User: Which surface does this 64-residue minibinder cover on its target, an alpha-isopropylmalate synthase regulatory domain-containing protein from Thiotrichales?

Target: MVFVEKDQVLFREMPNPSQTKEALEDLFGANYNDDLIAKVQSCIERFLAKGRAIHISDLQDIVQDAMEMIDVTHSDILKVVSFKVTTGQDKIADAEVTVELNGQLYYASNRGVGPVDAIIQALCKACPSEIQYQLTDYKVQIRGQGADAVVYVEMKLIKGSQNSVGKAVSPDIIQASVEAFIDAYNIAHPA

Starting binder: MKPKMRVVEDGFTVYVAEDGILLYVEYPDGKKTDKEFPAPPESDEELLRDVLNVIAILRERERR

Reply: It covers the target strand from Gln104 to Ser109 and the nearby helix residues Lys125 and Ala126. The binder's first strand pairs with that strand through backbone hydrogen bonds, while its helix rests against the target's Leu105 and Tyr107. All structures and binding effects here are computed predictions, with no experimental measurements behind them.

User: What happens with phenylalanine in place of Pro3, threonine in place of Leu22 and lysine in place of Pro40?

Reply: Pro3, in a binder loop, only grazes target Gln104; the others have no lasting target contact. The variant is predicted to improve binding and becomes the baseline. Phe3 makes a backbone hydrogen bond to Gln104 and lies against it and target Tyr106, while binder Arg6 loses its bond to the target's Lys125 backbone. The aromatic packing plausibly helps, though this variant cannot separate the three mutations.

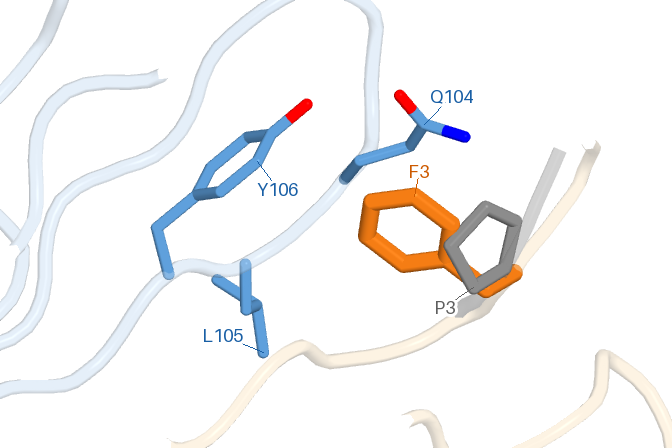
Phenylalanine in place of Pro3 near Gln104, Leu105 and Tyr106, with the old side chain gray, the new one orange and target residues blue. Throughout, dashed lines are the polar contacts of just the one model drawn; the text follows the consensus of the predictions, so the two can differ.

User: And leucine in place of Phe3, glutamate in place of Arg6 and alanine in place of Val8?

Reply: Phe3 covers target Gln104 and Tyr106. Arg6 pairs with the target strand, lies on Tyr106 and hydrogen-bonds to the Ala126 and Cys127 backbone; Val8 pairs with target Tyr107 and touches Lys125. This combination is predicted to be severely damaging. No reliable pose emerges, so any cause is inferred, but glutamate cannot donate hydrogen bonds as arginine does.

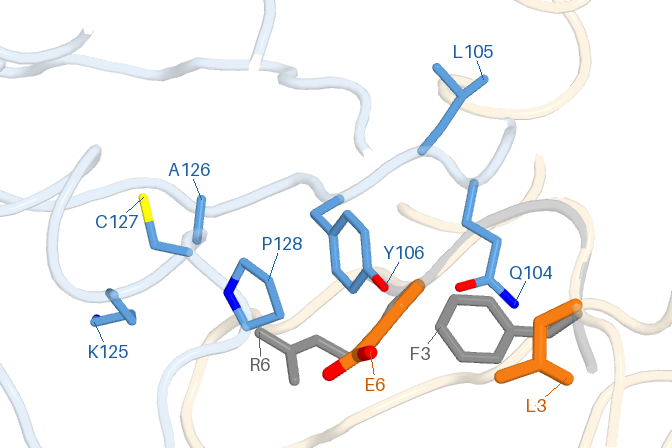
Glutamate in place of Arg6 and leucine in place of Phe3, overlaid on the earlier pose near target Gln104, Tyr106 and Ala126.

User: What about phenylalanine in place of Val7 alone?

Reply: Val7, on the pairing strand, sits against target Tyr107. The variant is expected to be a far weaker binder. It cannot be placed with confidence; the ring is probably too large for the space valine fills.

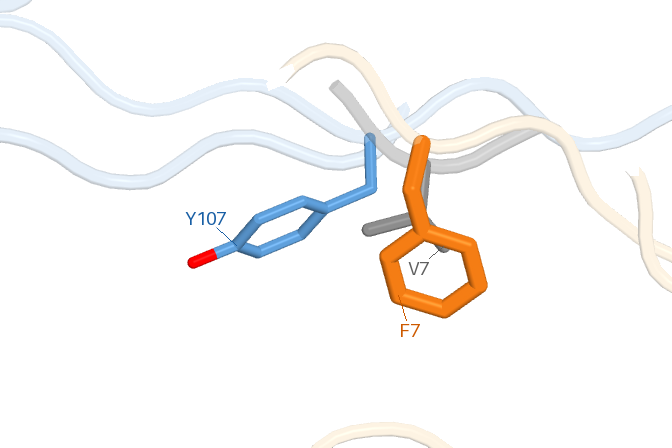
Phenylalanine in place of Val7, beside target Tyr107.

User: How about lysine in place of Arg6, threonine in place of Val8 and phenylalanine in place of Leu48?

Reply: Arg6 and Val8 touch both the target's strand and its helix, and Leu48 reaches target Tyr107 from the binder helix. The mutations are predicted to impair binding greatly, leaving the pose uncertain. Lysine keeps the charge but lacks arginine's forked hydrogen-bonding group, threonine adds polarity, and phenylalanine adds bulk. Any could be responsible.

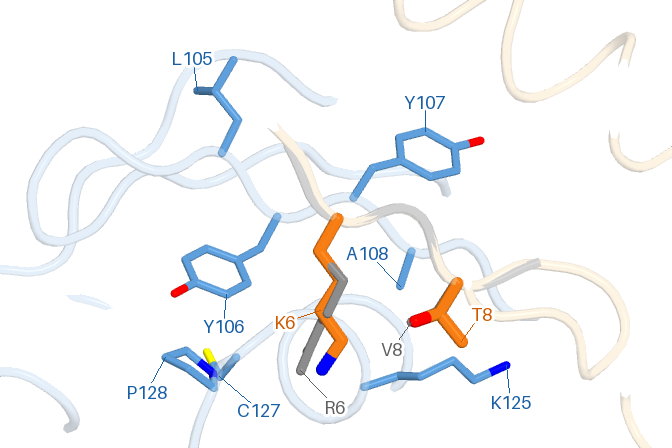
Lysine in place of Arg6 and threonine in place of Val8, overlaid on the earlier pose near target Tyr106, Tyr107 and Lys125.

User: And tryptophan in place of Met5, phenylalanine in place of Asp44 and glutamine in place of Leu52?

Reply: Met5 and Asp44 meet target Leu105 from the binder's strand and helix, and Leu52 meets target Tyr107. Much weaker binding is predicted, with no dependable pose. Two large rings may crowd Leu105, or glutamine may be too polar to cover Tyr107.

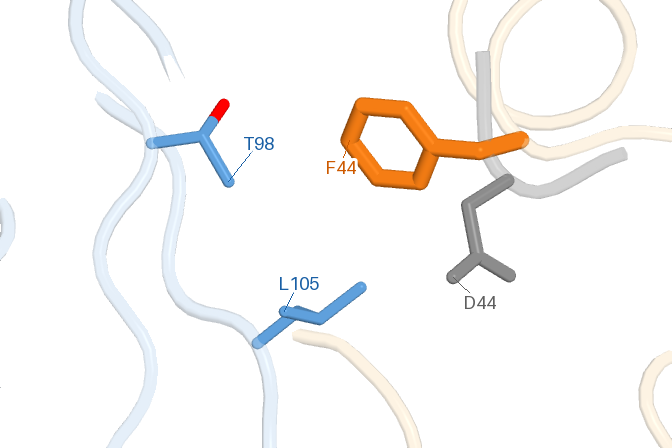
Phenylalanine in place of Asp44, near target Thr98 and Leu105.

User: What does isoleucine in place of Thr33 do?

Reply: Thr33, on the binder's fourth strand, has no persistent target contact. The mutation is predicted to be advantageous and joins the baseline. Isoleucine makes no such contact either, so the interface doesn't explain the gain. Its preference for strands might steady the binder's fold.

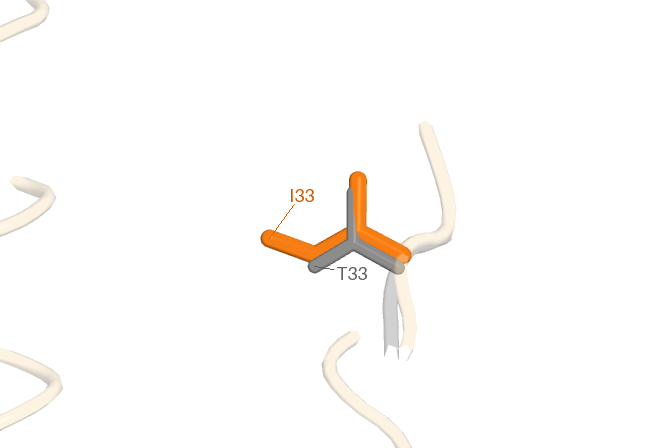
Isoleucine in place of Thr33, with no target residue close enough to draw.

User: What about tyrosine in place of Glu9, arginine in place of Asp44 and valine in place of Leu48?

Reply: Glu9, on the pairing strand, hydrogen-bonds to target Ser109; Asp44 and Leu48 touch target Leu105 and Tyr107, respectively. This variant is expected to be a weaker binder. Tyr9 only brushes Ser109, Arg44 contacts target Val81 as well as Leu105, and Val48 still reaches Tyr107. The lost hydrogen bond may outweigh the added packing.

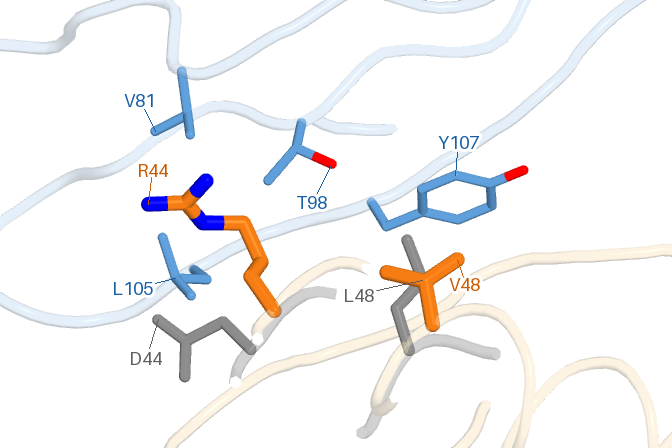
Arginine in place of Asp44 and valine in place of Leu48, near target Val81, Leu105 and Tyr107.

User: And alanine in place of Met1, leucine in place of Glu9 and phenylalanine in place of Leu52?

Reply: Met1 skims target Gln104, Glu9 bonds to target Ser109, and Leu52 rests on target Tyr107. The set is predicted to be very damaging. Ala1 has no stable contact and Leu9 scarcely reaches Ser109, while Phe52 stays on Tyr107. Leucine's side chain cannot hydrogen-bond, a plausible cost, though the larger ring could also fit poorly.

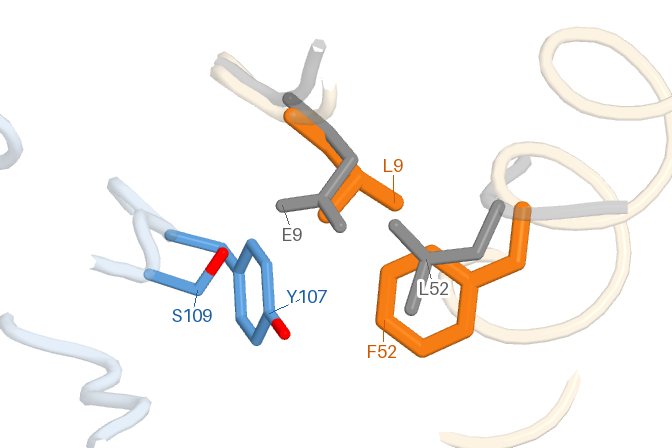
Phenylalanine in place of Leu52 and leucine in place of Glu9, near target Tyr107 and Ser109.

User: What about leucine in place of Glu62?

Reply: Glu62 sits late in the binder helix, off the interface. The mutation is predicted to be tolerated, with binding about unchanged, and the baseline keeps glutamate. Leucine also stays clear of the target, which probably explains the indifference.

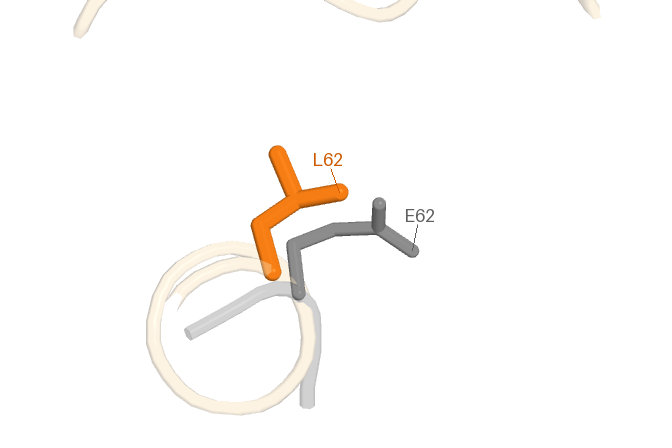
Leucine in place of Glu62, with no target residue near enough to show.

User: How about arginine in place of Lys4, leucine in place of Met5 and proline in place of Arg6?

Reply: Lys4 and Arg6 pair with the target backbone at Leu105, Arg6 also at Tyr107, and Met5 leans on Leu105. Binding is predicted to be greatly impaired, and no trustworthy pose results. Proline is the likeliest culprit, since it lacks the backbone hydrogen that strand pairing uses, but its effect isn't isolated.

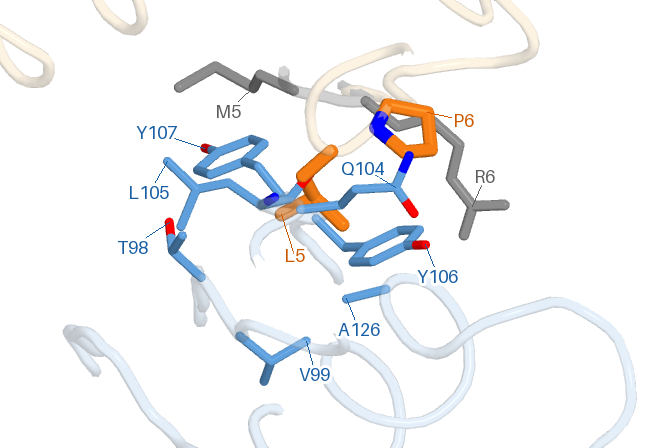
Proline in place of Arg6 and leucine in place of Met5, overlaid on the earlier pose near target Leu105, Tyr106 and Tyr107.

User: And asparagine in place of Met1, aspartate in place of Lys2 and valine in place of Phe3?

Reply: Met1 and Lys2 lightly touch target Gln104, while Phe3 covers it and Tyr106. A far weaker binder is expected. The first two positions still graze Gln104, and Val3 keeps the backbone bond but loses the packing. Binder Arg6 regains its bond to target Lys125. Valine seems too short to replace the ring, though the charge reversal beside it may contribute.

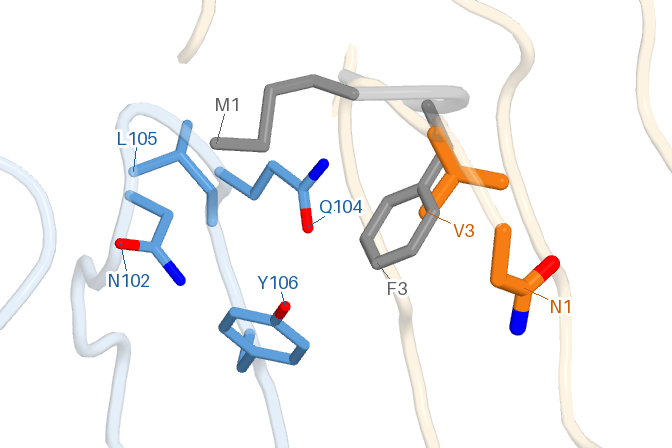
Valine in place of Phe3 and asparagine in place of Met1, near target Asn102, Gln104 and Tyr106.

User: What does leucine in place of Met1 do?

Reply: Met1 makes only glancing contact with target Gln104. Predicted binding is essentially unchanged, so the baseline keeps methionine. Leucine's contact is just as light, suggesting that this terminal position contributes little.

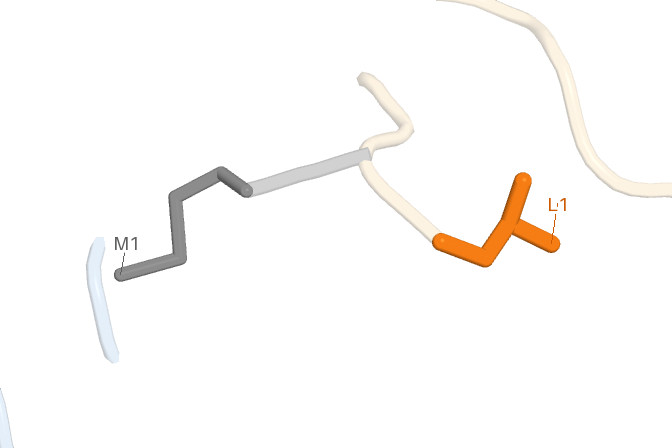
Leucine in place of Met1, with the old binder overlaid on the new pose and no target residue close enough to draw.

User: And isoleucine in place of Met1, glutamate in place of Lys4 and leucine in place of Glu9?

Reply: On the target, Met1 brushes Gln104, Lys4 pairs with Leu105, and Glu9 bonds to Ser109. These mutations are predicted to impair binding severely. Ile1 and Glu4 keep the old contacts and binder Arg6 gains the target Lys125 bond, but Leu9 loses the Ser109 bond. That loss may matter, as may reversing the charge at position 4.

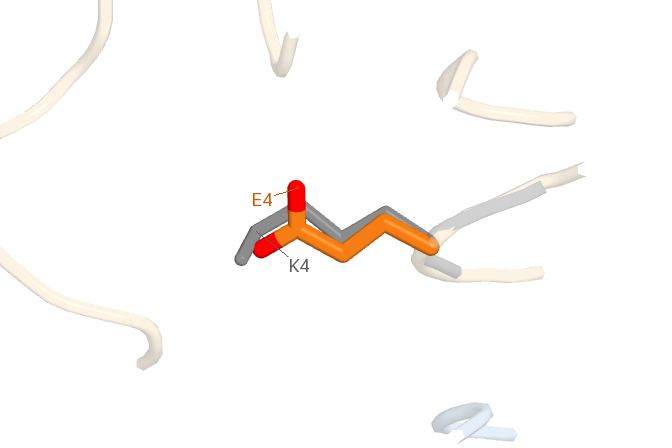
Glutamate in place of Lys4, with no target residue near enough to show.

User: What about tryptophan in place of both Phe3 and Arg6, with serine in place of Val7?

Reply: Phe3 and Arg6 share target Tyr106, Arg6 also bonds to the target backbone, and Val7 touches target Tyr107. The combination is predicted to be highly damaging, and its placement is unresolved. Tryptophan probably cannot reproduce arginine's hydrogen bonding, and serine offers little nonpolar surface.

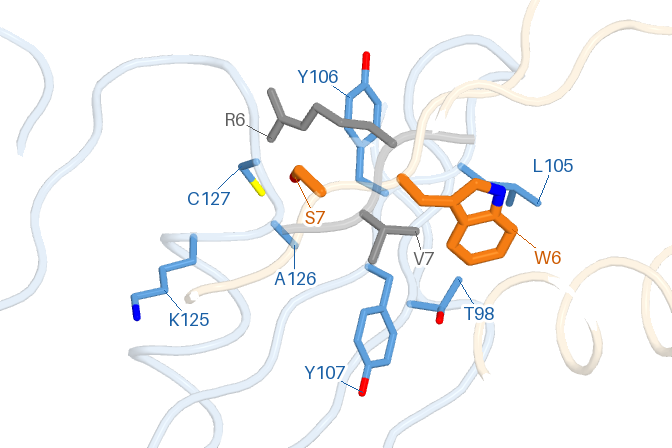
Tryptophan in place of Arg6 and serine in place of Val7, near target Tyr106, Tyr107 and Ala126.

User: How about asparagine in place of Asp29, leucine in place of Phe37 and glutamate in place of Ile57?

Reply: Asp29 and Phe37 lie in binder loops and Ile57 in the helix, none in sustained contact with the target. The variant is expected to be a stronger binder and becomes the baseline. The new residues also stay off the target, so contacts offer no explanation, and no single mutation can take the credit.

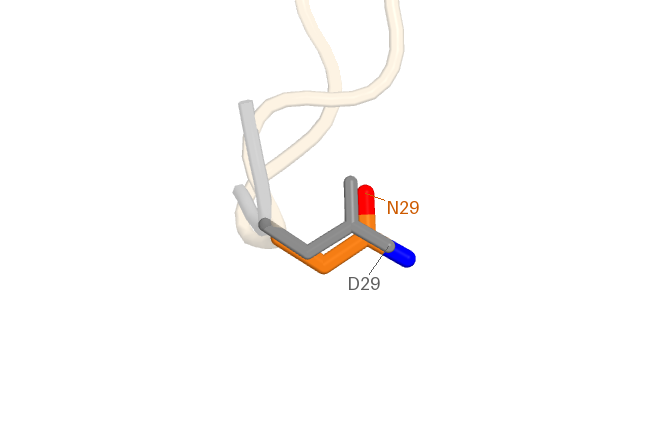
Asparagine in place of Asp29, with no target residue within drawing range.

User: And alanine in place of both Glu9 and Leu52, with valine in place of Leu48?

Reply: Glu9 bonds to target Ser109, and both leucines press against target Tyr107. A large loss of binding is predicted. Ala9 hardly reaches Ser109 and Ala52 loses Tyr107, although Val48 retains it and binder Arg6 picks up the target Lys125 bond. Thinner cover over the tyrosine and the missing Ser109 bond are both plausible causes.

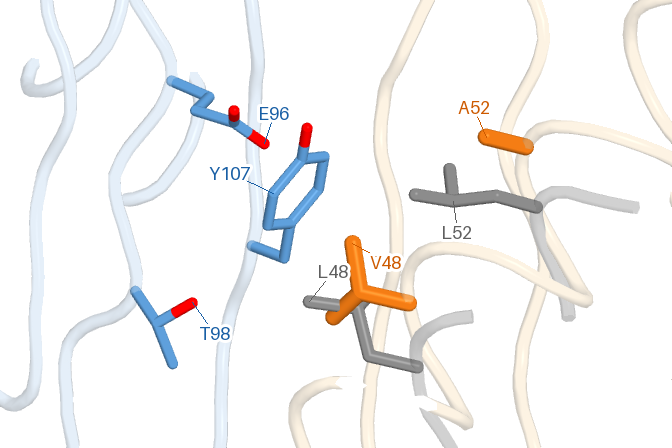
Valine in place of Leu48 and alanine in place of Leu52, near target Glu96, Thr98 and Tyr107.

User: What does glutamine in place of Met5 do?

Reply: Met5 lies against target Leu105. The mutation is predicted to impair binding. Gln5 still touches Leu105 and binder Arg6 gains the target Lys125 bond, but binder Asp44 loses its Leu105 contact. Glutamine is similar in length to methionine, so its polar amide probably suits the leucine less well.

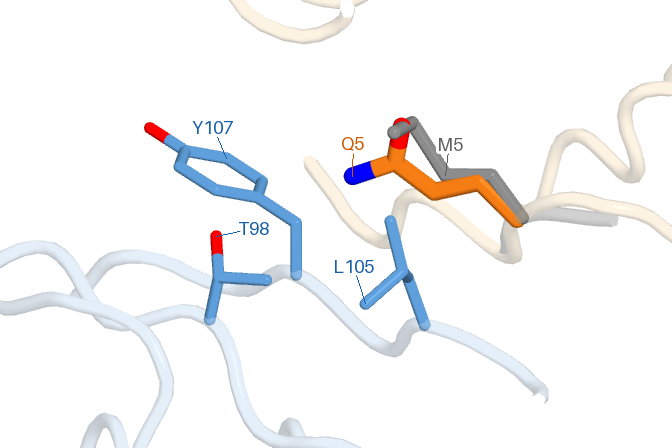
Glutamine in place of Met5, near target Thr98, Leu105 and Tyr107.

User: What about proline in place of Phe3?

Reply: Phe3 has a backbone bond to target Gln104 and covers both it and Tyr106. Restoring the starting residue is predicted to be damaging. Pro3 keeps the bond but loses the packing, while binder Lys2 settles against Gln104 and Arg6 bonds to target Lys125. This lone mutation isolates position 3 and suggests that the ring's packing is what helps.

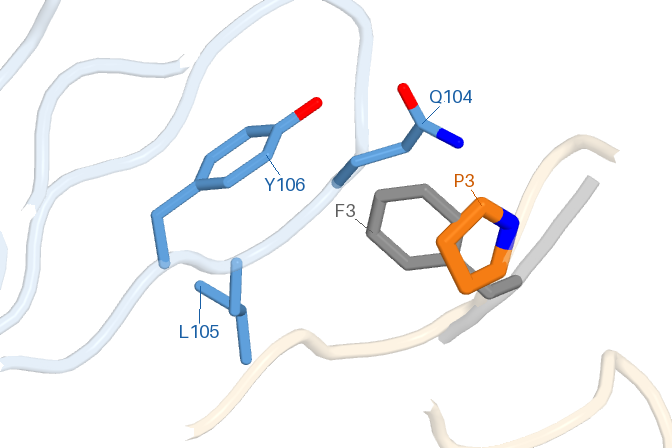
Proline in place of Phe3, near target Gln104, Leu105 and Tyr106.

User: Which design comes out best overall, and what does this target want from a binder?

Reply: The best design is: MKFKMRVVEDGFTVYVAEDGITLYVEYPNGKKIDKELPAKPESDEELLRDVLNVIAELRERERR

It carries Phe3, Thr22, Asn29, Ile33, Leu37, Lys40 and Glu57. Its interface is confidently modelled, and it is expected to be a far stronger binder than the starting design.

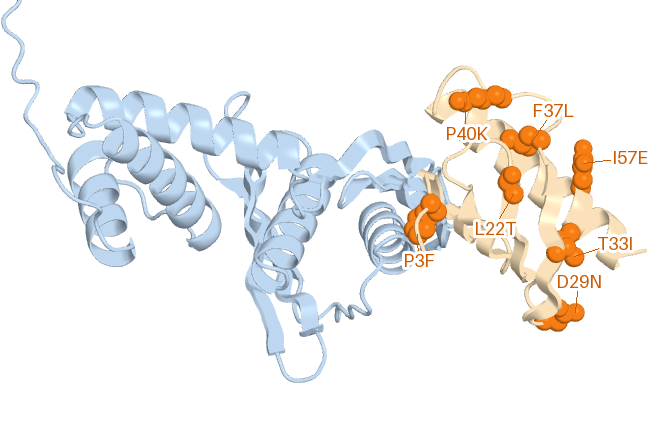
The whole final complex, with the target pale blue, the binder pale orange and side chains that differ from the start as orange spheres.

The predictions favor a binder strand whose positions 4, 6 and 8 pair with the target backbone at Leu105 and Tyr107. They favor phenylalanine at 3, over target Gln104 and Tyr106, and arginine at 6, lying along Tyr106 to reach the target backbone at Ala126 and Cys127. Glutamate at 9 supplies a hydrogen bond to target Ser109, and valine at 8 meets target Lys125. Every variant replacing Lys4, Arg6, Val8 or Glu9 fares worse, though always alongside other mutations.

Moderately sized nonpolar side chains appear to suit the rest: Met5 on target Leu105, flanked by binder Asp44, and Val7, Leu48 and Leu52 around target Tyr107. Mutations away from the interface can also improve predicted binding, for reasons the contacts don't reveal.

The predictions argue most directly against a bulky ring at 7, a polar amide at 5 and proline at 3. Less directly, they discourage proline within the pairing strand and smaller side chains around Tyr107. An added contact is not enough to judge a design by: the bond from binder Arg6 to target Lys125 repeatedly appears in variants predicted to bind more weakly.